Target, a DUF4873 domain-containing protein: MNSHSPHDDSDYIGSATVIIASNEVEVQVELRGFFQPIDGRFCWYGRVRQSDILDELLQGRRRSVVVRTRSGEAAGVIGDRDFWGRYRIQGRGRPPYPIPSSLEEVEATPG

Starting antibody Fv, with heavy (HC) and light (LC) chains each numbered sequentially: VH: QITLKESGPTLVKPTQTLTLTCTFSGFSLTTEDFGVSWIRQPPGKALEWLASILETGGKLYNPSLKSRLTVTKDTSKNQVVLTMTNMDPVDTATYYCARLTDYYFDYWGQGTLVTVSS VL: DIQMTQSPSSLSTSVGDRVTITCRASQDLGFAVAWYQQKPGKAPKLLIYDMFILHSGVASRFSGSGSGTDFTFTISSLQPEDVATYFCQQTKPAPLTFGQGTKLEIK

Predicted complex (target, then binder):
């Protein structure tokens, strides 16, 4: 929708579950990914819309998470609350969403 | 096409109040998740973030300057206004307005040099 | 506040050379770094955000990488139009802070 945003080319926009230890939080996310230029590994990143529950669980700290969508799960890190109350979320390896066929050569997520 | 342009006085005397206007086009400061920010750069020095105003009307100020700064918007005119009180020669700098998206500044105005001297 | 320290403060090199500029943060930033180019007398221009993502219209010779607190900005093959000062920015908590800049010249 926002035609001039750097995030106009998101790979995934929609619902996800963020799992922090034993807590599952339903959120809205915008995610995208790229092969990192220096080492060629796939990296995915994006933002999580404001959530009072995440504010409570995170308390301003960065946390390891699992991000789950309809299409899969991936390990990541959440934190870095912005001016709109959104959280940065990121990970390495296969993302929690379907990758276009031209990117099927993505390195598998370690672990 | 996204543009921003700063306007206001280029010479201010110590103790006076500076008022700068940023006029922008190409994006909405009412319905899109953007902000407009003011950043300054003293000659030969690093950039310093001053203030931001969001589409929601939320305002953010650099804590070290908060008592001197006011930022407002007039979305009907696509304008953001910065007011900075009690100007001092150390405040001499180029003042920029820039679009805030997420955590960074993706489009900048050309800047306006403001000199503070007697 | 998060301190951003760039090195070197200035650099003189030849067209075609690989250029590397580093930025160190006073705390772990993850991917929360942006890089800007500022040509003399002009406003900064966003080149890279989220550590390694090129902003729209930015040439592929520019790249970024990093780990934890150490971030690297690279120009793979310096071009004459790349003469500028380059700044890093941490994009984590307010207040937003910038590196002091690296002035790049062609010898």
């Amino acid at each position: 929708m926002n035609s001039h945003s750097p995030h106009d080319d998101s790979d995934y926009i929609g619902s996800a579950t963020v799992i922090i230890a034993s807590n599952e939080v339903e959120v809205q996310v915008e995610l995208r990914g790229f092969f990192q230029p220096i080492d060629g590994r796939f990296c995915w990143y994006g933002r999580v819309r404001q959530s009072d529950i995440l504010d409570e669980l995170l308390q301003g700290r960065r946390r390891s998470v699992v991000v789950r969508t309809r299409s899969g799960e991936a390990a990541g890190v959440i934190g870095d609350r912005d001016f709109w109350g959104r959280y940065r979320i990121q990970g390495r390896g296969r993302p929690p969403y379907p990758i276009p066929s031209s990117l099927e050569e993505v390195e598998a997520t370690p672990g | 096409q996204i543009t921003l342009k700063e306007s206001g006085p280029t010479l201010v005397k110590p103790t006076q109040t500076l008022t700068l206007t940023c006029t922008f086009s190409g994006f909405s400061l009412t319905t899109e998740d953007f902000g407009v920010s003011w950043i300054r750069q003293p000659p030969g020095k690093a950039l310093e973030w001053l203030a931001s105003i969001l589409e929601t009307g939320g305002k953010l100020y650099n804590p070290s300057l908060k008592s001197r700064l006011t930022v407002t918007k007039d979305t009907s005119k696509n304008q953001v206004v910065l007011t900075m009180t009690n100007m001092d020669p150390v405040d001499t700098a180029t003042y920029y307005c820039a679009r805030l998206t997420d955590y960074y500044f993706d489009y900048w105005g050309q800047g306006t040099l403001v000199t503070v001297s007697s | 506040d998060i301190q951003m320290t760039q090195s070197p403060s200035s650099l003189s090199t030849s067209v075609g050379d690989r250029v590397t500029i580093t930025c160190r943060a006073s705390q772990d930033l993850g991917f929360a770094v942006a890089w800007y180019q500022q040509k003399p007398g002009k406003a900064p221009k966003l080149l890279i955000y989220d550590m390694f993502i090129l902003h729209s219209g930015v040439a592929s010779r520019f790249s970024g990488s990093g780990s934890g607190t150490d971030f690297t900005f690279t120009i793979s093959s310096l071009q004459p139009e790349d003469v500028a000062t380059y700044f890093c920015q941490q994009t984590k908590p307010a207040p937003l802070t910038f590196g002091q800049g690296t002035k790049l010249e062609i010898k």

All structures and binding effects described here are computed predictions, not experimental measurements.

## Candidate 1: LC 31

Suppose LC F31→Y were present. Would the antibody become a poorer binder?

Prediction: No, about as good as before. In CDR-L1, phenylalanine rests against target Q90 and R92. The tyrosine cannot be placed reliably, so the role of its added hydroxyl is unclear. The starting design remains the reference.

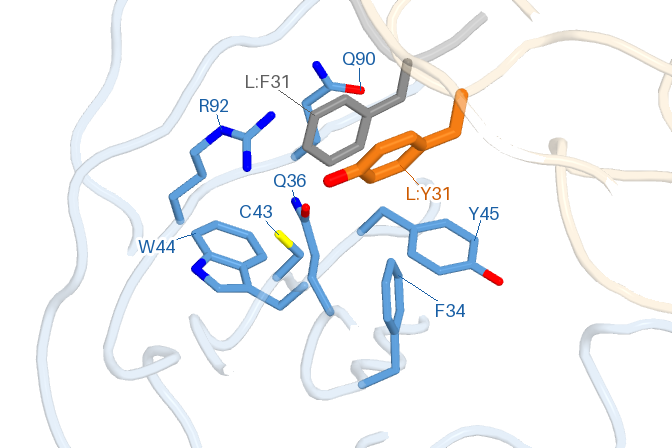
LC F31→Y near target Y45, Q90 and R92, with the old side chain gray, the new one orange and target residues blue. Dashes in these pictures mark polar contacts in a single prediction; the description keeps to bonds found in a majority of the models.

## Candidate 2: HC 33 and 104

Is HC D33→I + HC Y104→M likely to hurt the interaction?

Prediction: No, it probably stays the same. In CDR-H1, isoleucine trades a salt bridge with target R86 for packing against target W84. In CDR-H3, methionine only grazes target P6, where tyrosine packs. A new hydrogen bond from HC E32 to target S3 may help offset the losses. The reference is unchanged.

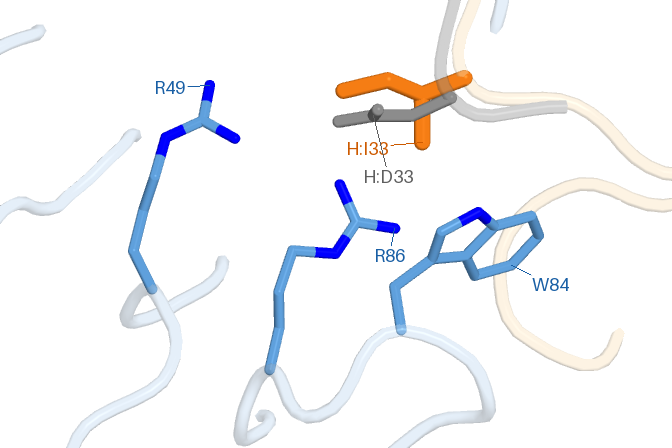
HC D33→I beside target R49, W84 and R86.

## Candidate 3: HC 34 and 103

Does HC F34→L + HC Y103→Q favour binding or disfavour it?

Prediction: It favours binding strongly. In CDR-H1, position 34 moves its contact from target S5 to P6. In CDR-H3, glutamine keeps tyrosine's contact with target D82, adds packing against F83, and hydrogen-bonds to the target backbone at F83 instead of D80.

The pose shifts: HC E32 gains a salt bridge with target R49, HC W49 meets target F83, and HC D102 escapes the like charge of target D82, although HC D33 approaches target E30. A better fit around target F83 may explain the gain, but neither replacement can be credited alone. Both enter the reference.

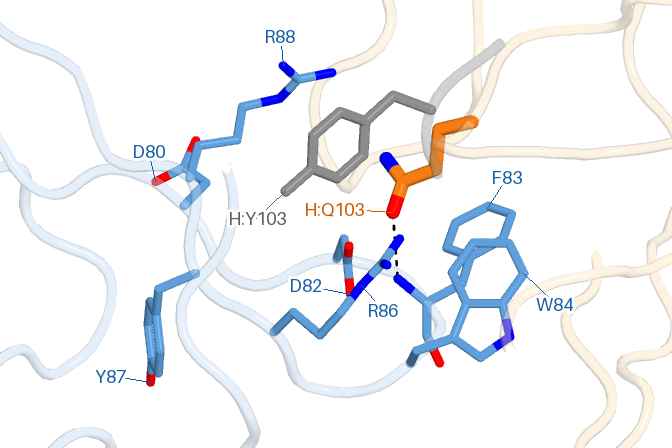
HC Y103→Q among target D80, D82, F83 and R88.

## Candidate 4: HC 102 and LC 31

Suppose HC D102→Y + LC F31→N were present. Would binding be poorer?

Prediction: Yes, poorer. In CDR-H3, tyrosine lies against target P6 and R47 but lacks aspartate's salt bridge with target R86. Asparagine exchanges packing against target Y45 and Q90 for a hydrogen bond to target R88, which loses its bonds to LC T91. Lost charge pairing and lost aromatic surface could both contribute. The reference stands.

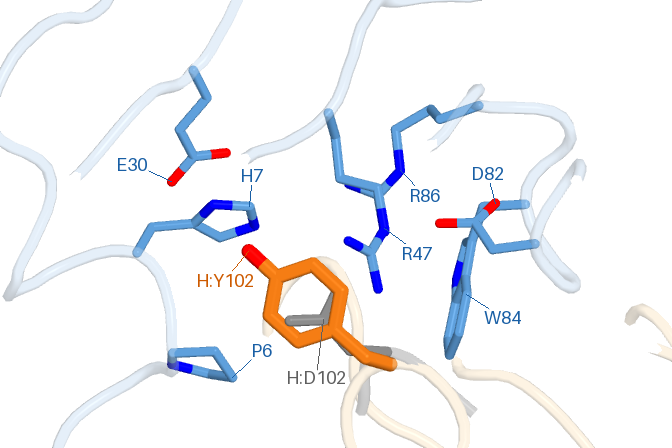
HC D102→Y near target P6, R47 and R86.

## Candidate 5: HC 54 and 101

Is HC L54→D + HC T101→I likely to hurt the interaction?

Prediction: Yes, severely. The CDR-H2 leucine sits against target F83 and W84, while the CDR-H3 threonine only brushes target P6 and W84. Neither new residue has a dependable modelled position. Burying a charge against aromatic rings is a plausible cost, though this pair cannot establish it. Neither replacement is kept.

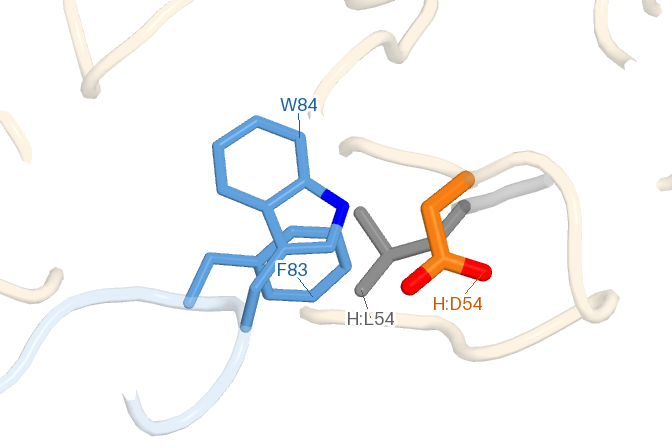
HC L54→D beside target F83 and W84.

## Candidate 6: HC 60 and LC 32

Does HC L60→T + LC A32→K favour binding or disfavour it?

Prediction: It strongly disfavours binding. The CDR-H2 leucine packs against target F83, and the CDR-L1 alanine lightly touches target R88. The new arrangement is uncertain, but threonine offers less hydrophobic surface, and lysine could crowd or repel the arginine. The reference stays.

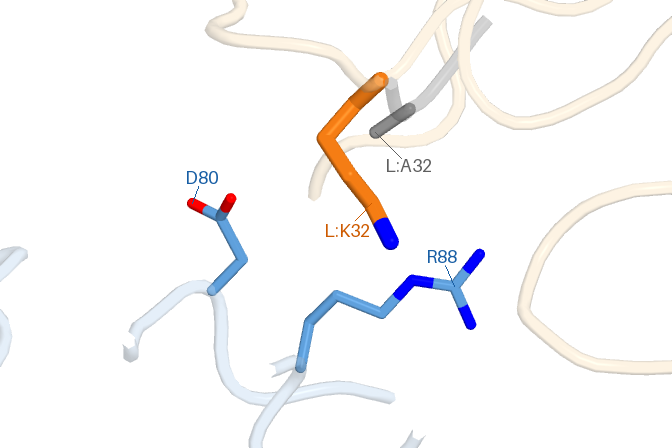
LC A32→K near target D80 and R88.

## Candidate 7: HC 103

Suppose HC Q103→W were present. Would the antibody bind less well?

Prediction: Yes, far less well. Tryptophan contacts target R47, D82 and R88 and hydrogen-bonds to D82, but gives up glutamine's packing and backbone hydrogen bond at target F83. HC W49 and HC S52 lose that residue too. The new contacts apparently cannot repay this disruption, and glutamine stays.

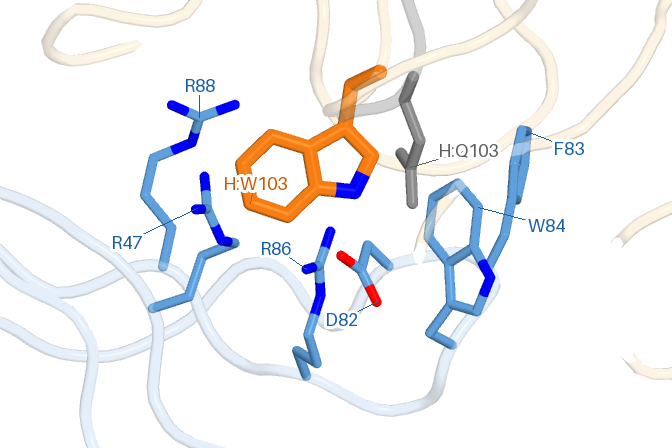
HC Q103→W among target R47, D82, F83 and R88.

## Candidate 8: HC 102 and LC 96

Is HC D102→Q + LC L96→Y likely to weaken the interaction?

Prediction: Yes, greatly. Glutamine removes the charge that pairs with target R86, and tyrosine enlarges a CDR-L3 side chain already against target F83. Either could be costly, but neither is placed firmly enough to show the cause. The reference is unchanged.

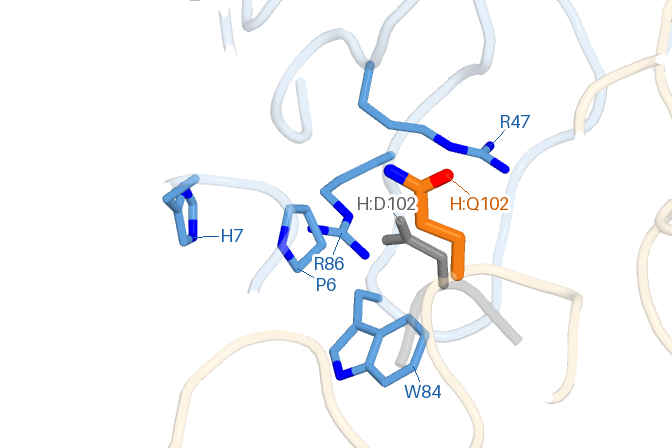
HC D102→Q near target R47, W84 and R86.

## Candidate 9: HC 102

Does HC D102→Y alone favour binding or disfavour it?

Prediction: It disfavours binding. Tyrosine packs against target P6, R47 and R86, but the salt bridge to R86 and the backbone hydrogen bond with R47 disappear. HC L34 also loses target P6. Between these arginines, a small acid seems more useful than a large ring, and aspartate stays.

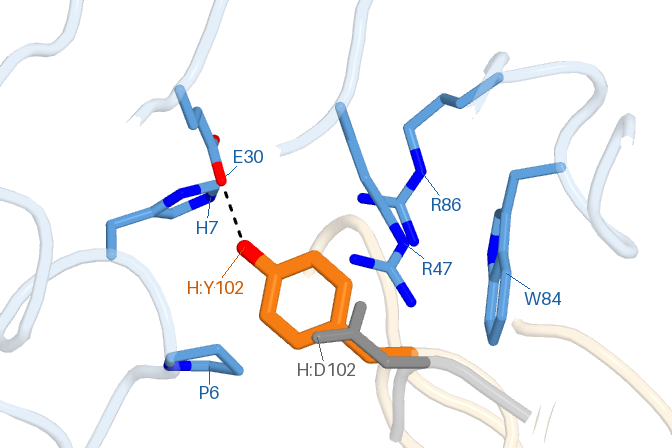
HC D102→Y with target P6, H7, R47 and R86.

## Candidate 10: LC 52

Suppose LC F52→H were present. Would the antibody become a poorer binder?

Prediction: No, a better one. In CDR-L2, histidine preserves the packing against target F34 and adds a hydrogen bond to target Y45. The pose adjusts, giving LC D50 a salt bridge with target R32 while HC L34 and LC P93 lose contacts. A ring with polar atoms seems well suited beside the tyrosine hydroxyl. This candidate becomes the reference.

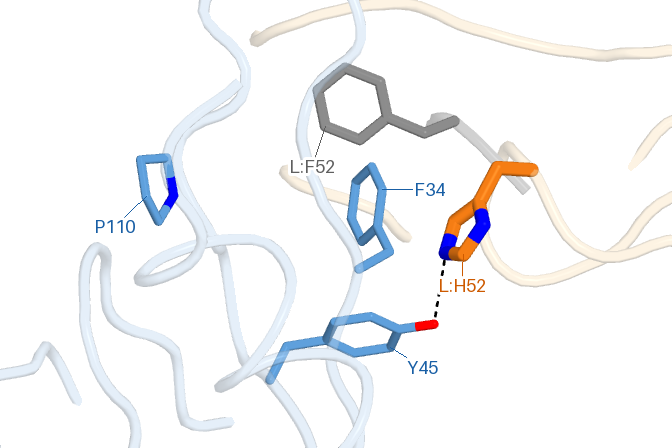
LC F52→H beside target F34 and Y45.

## Candidate 11: HC 54 and LC 50

Is HC L54→F + LC D50→Y likely to hurt the interaction?

Prediction: Yes, badly. Phenylalanine keeps leucine's partners, target F83 and W84. In CDR-L2, tyrosine lies against target P6 and Y45 but forfeits aspartate's salt bridge with target R32 and hydrogen bond to Y45. Elsewhere, HC W49 loses target F83 and HC L100 loses target W84. Lost polar bonds, added bulk or both may be responsible. The reference stands.

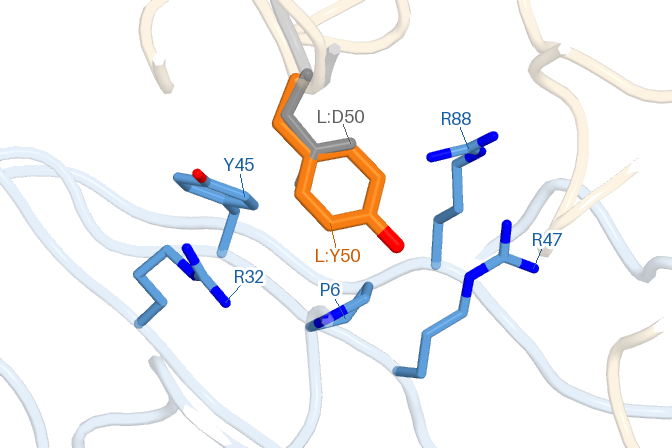
LC D50→Y near target P6, R32 and Y45.

## Candidate 12: HC 52 and LC 53

Does HC S52→G + LC I53→V favour binding or disfavour it?

Prediction: It favours binding. The CDR-H2 serine only grazes target F83, and glycine makes no consistent contact. In CDR-L2, valine retains isoleucine's packing against target R32. LC H52 gains packing with target Y45 and framework LC G66 a backbone hydrogen bond with target Q36, while HC D33 loses its bond to target H7. Smaller residues may let neighbours settle, though their separate effects are unknown. Both join the reference.

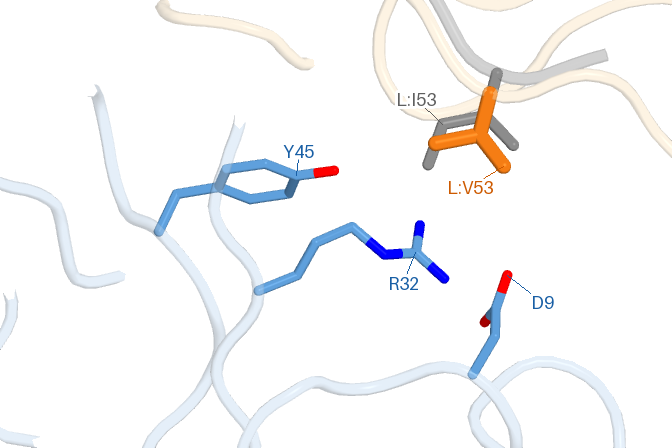
LC I53→V near target D9, R32 and Y45.

## Candidate 13: HC 54

Suppose HC L54→H were present. Would binding be poorer?

Prediction: Yes, much poorer. Leucine contacts both target F83 and W84, whereas histidine reaches only W84. This single replacement suggests that the position needs a nonpolar side chain spanning both rings. Leucine stays.

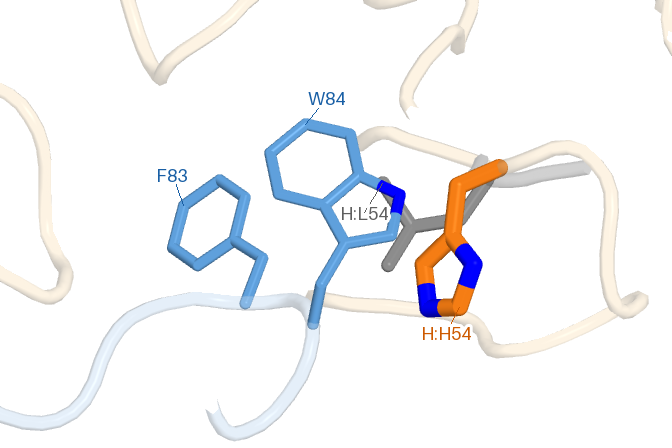
HC L54→H beside target F83 and W84.

## Candidate 14: HC 34 and 100

Is HC L34→M + HC L100→W likely to hurt the interaction?

Prediction: Yes, it likely does. Methionine, like leucine, only skims the target, and the CDR-H3 tryptophan keeps contact with target F83 and W84. The cost may be indirect: HC D102 trades its packing and backbone bond with target R47 for a salt bridge and nears the like-charged target D82, while LC D28 loses its salt bridge with target R62. Neither replacement is kept.

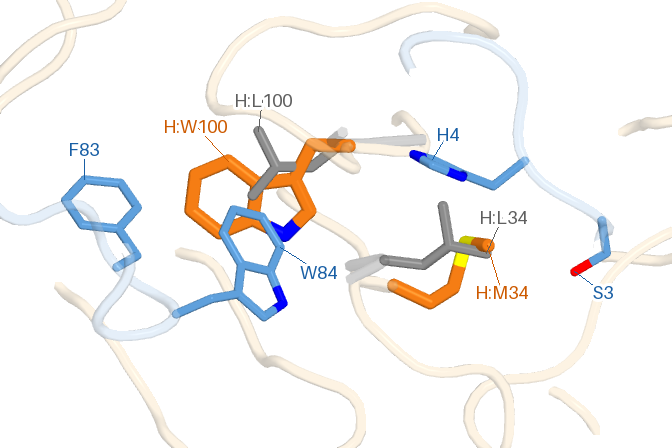
HC L34→M + HC L100→W near target H4, F83 and W84.

## Candidate 15: HC 54 and 100

Does HC L54→D + HC L100→H favour binding or disfavour it?

Prediction: It strongly disfavours binding. Both leucines lie against target F83 and W84. Their replacements cannot be positioned with confidence, but more polar side chains probably suit this aromatic patch poorly. The reference is unchanged.

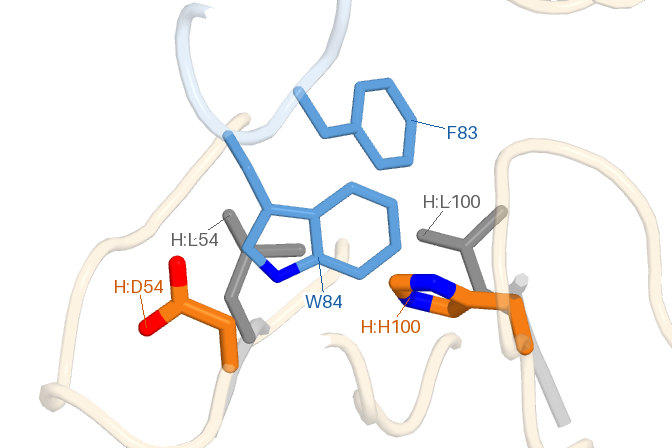
HC L54→D + HC L100→H beside target F83 and W84.

## What this target wants

Candidate 12 is the best design overall and is predicted to bind far better than the start. It carries HC F34→L + HC S52→G + HC Y103→Q + LC F52→H + LC I53→V.

Its sequence: VH: QITLKESGPTLVKPTQTLTLTCTFSGFSLTTEDLGVSWIRQPPGKALEWLAGILETGGKLYNPSLKSRLTVTKDTSKNQVVLTMTNMDPVDTATYYCARLTDQYFDYWGQGTLVTVSS VL: DIQMTQSPSSLSTSVGDRVTITCRASQDLGFAVAWYQQKPGKAPKLLIYDMHVLHSGVASRFSGSGSGTDFTFTISSLQPEDVATYFCQQTKPAPLTFGQGTKLEIK

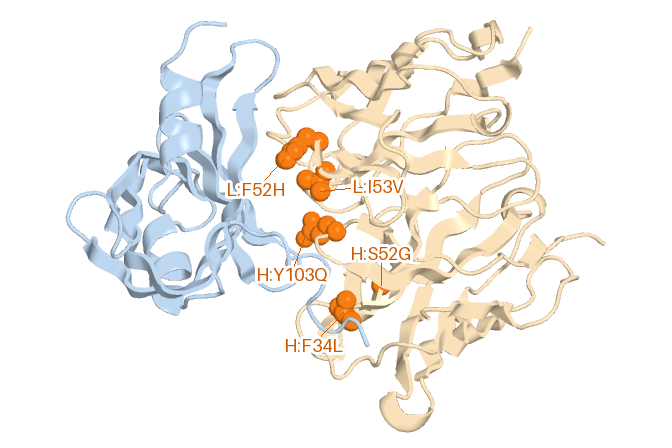
The final complex, with the target pale blue, the binder pale orange and side chains that differ from the start as orange spheres.

The predictions favour a hydrophobic cradle for target F83 and W84. Leucines at HC 54 and 100 touch both rings, while HC L60, LC A94 and LC L96 surround F83. Glutamine at HC 103 adds a hydrogen bond to that residue's backbone.

They also favour an acid at HC 102, beside target R47 and R86. HC E32, HC D33 and LC D28 form further salt bridges, although HC D33 can be lost without evident cost in one paired replacement. Around target R32, F34 and Y45, the preferred design has an aromatic ring at LC 31, hydrogen-bonding aspartate and histidine at LC 50 and 52, and a compact valine at LC 53.

The predictions argue against polar replacements in the cradle, especially at HC 54, against tryptophan at HC 103, and against trading the charge at HC 102 for bulk.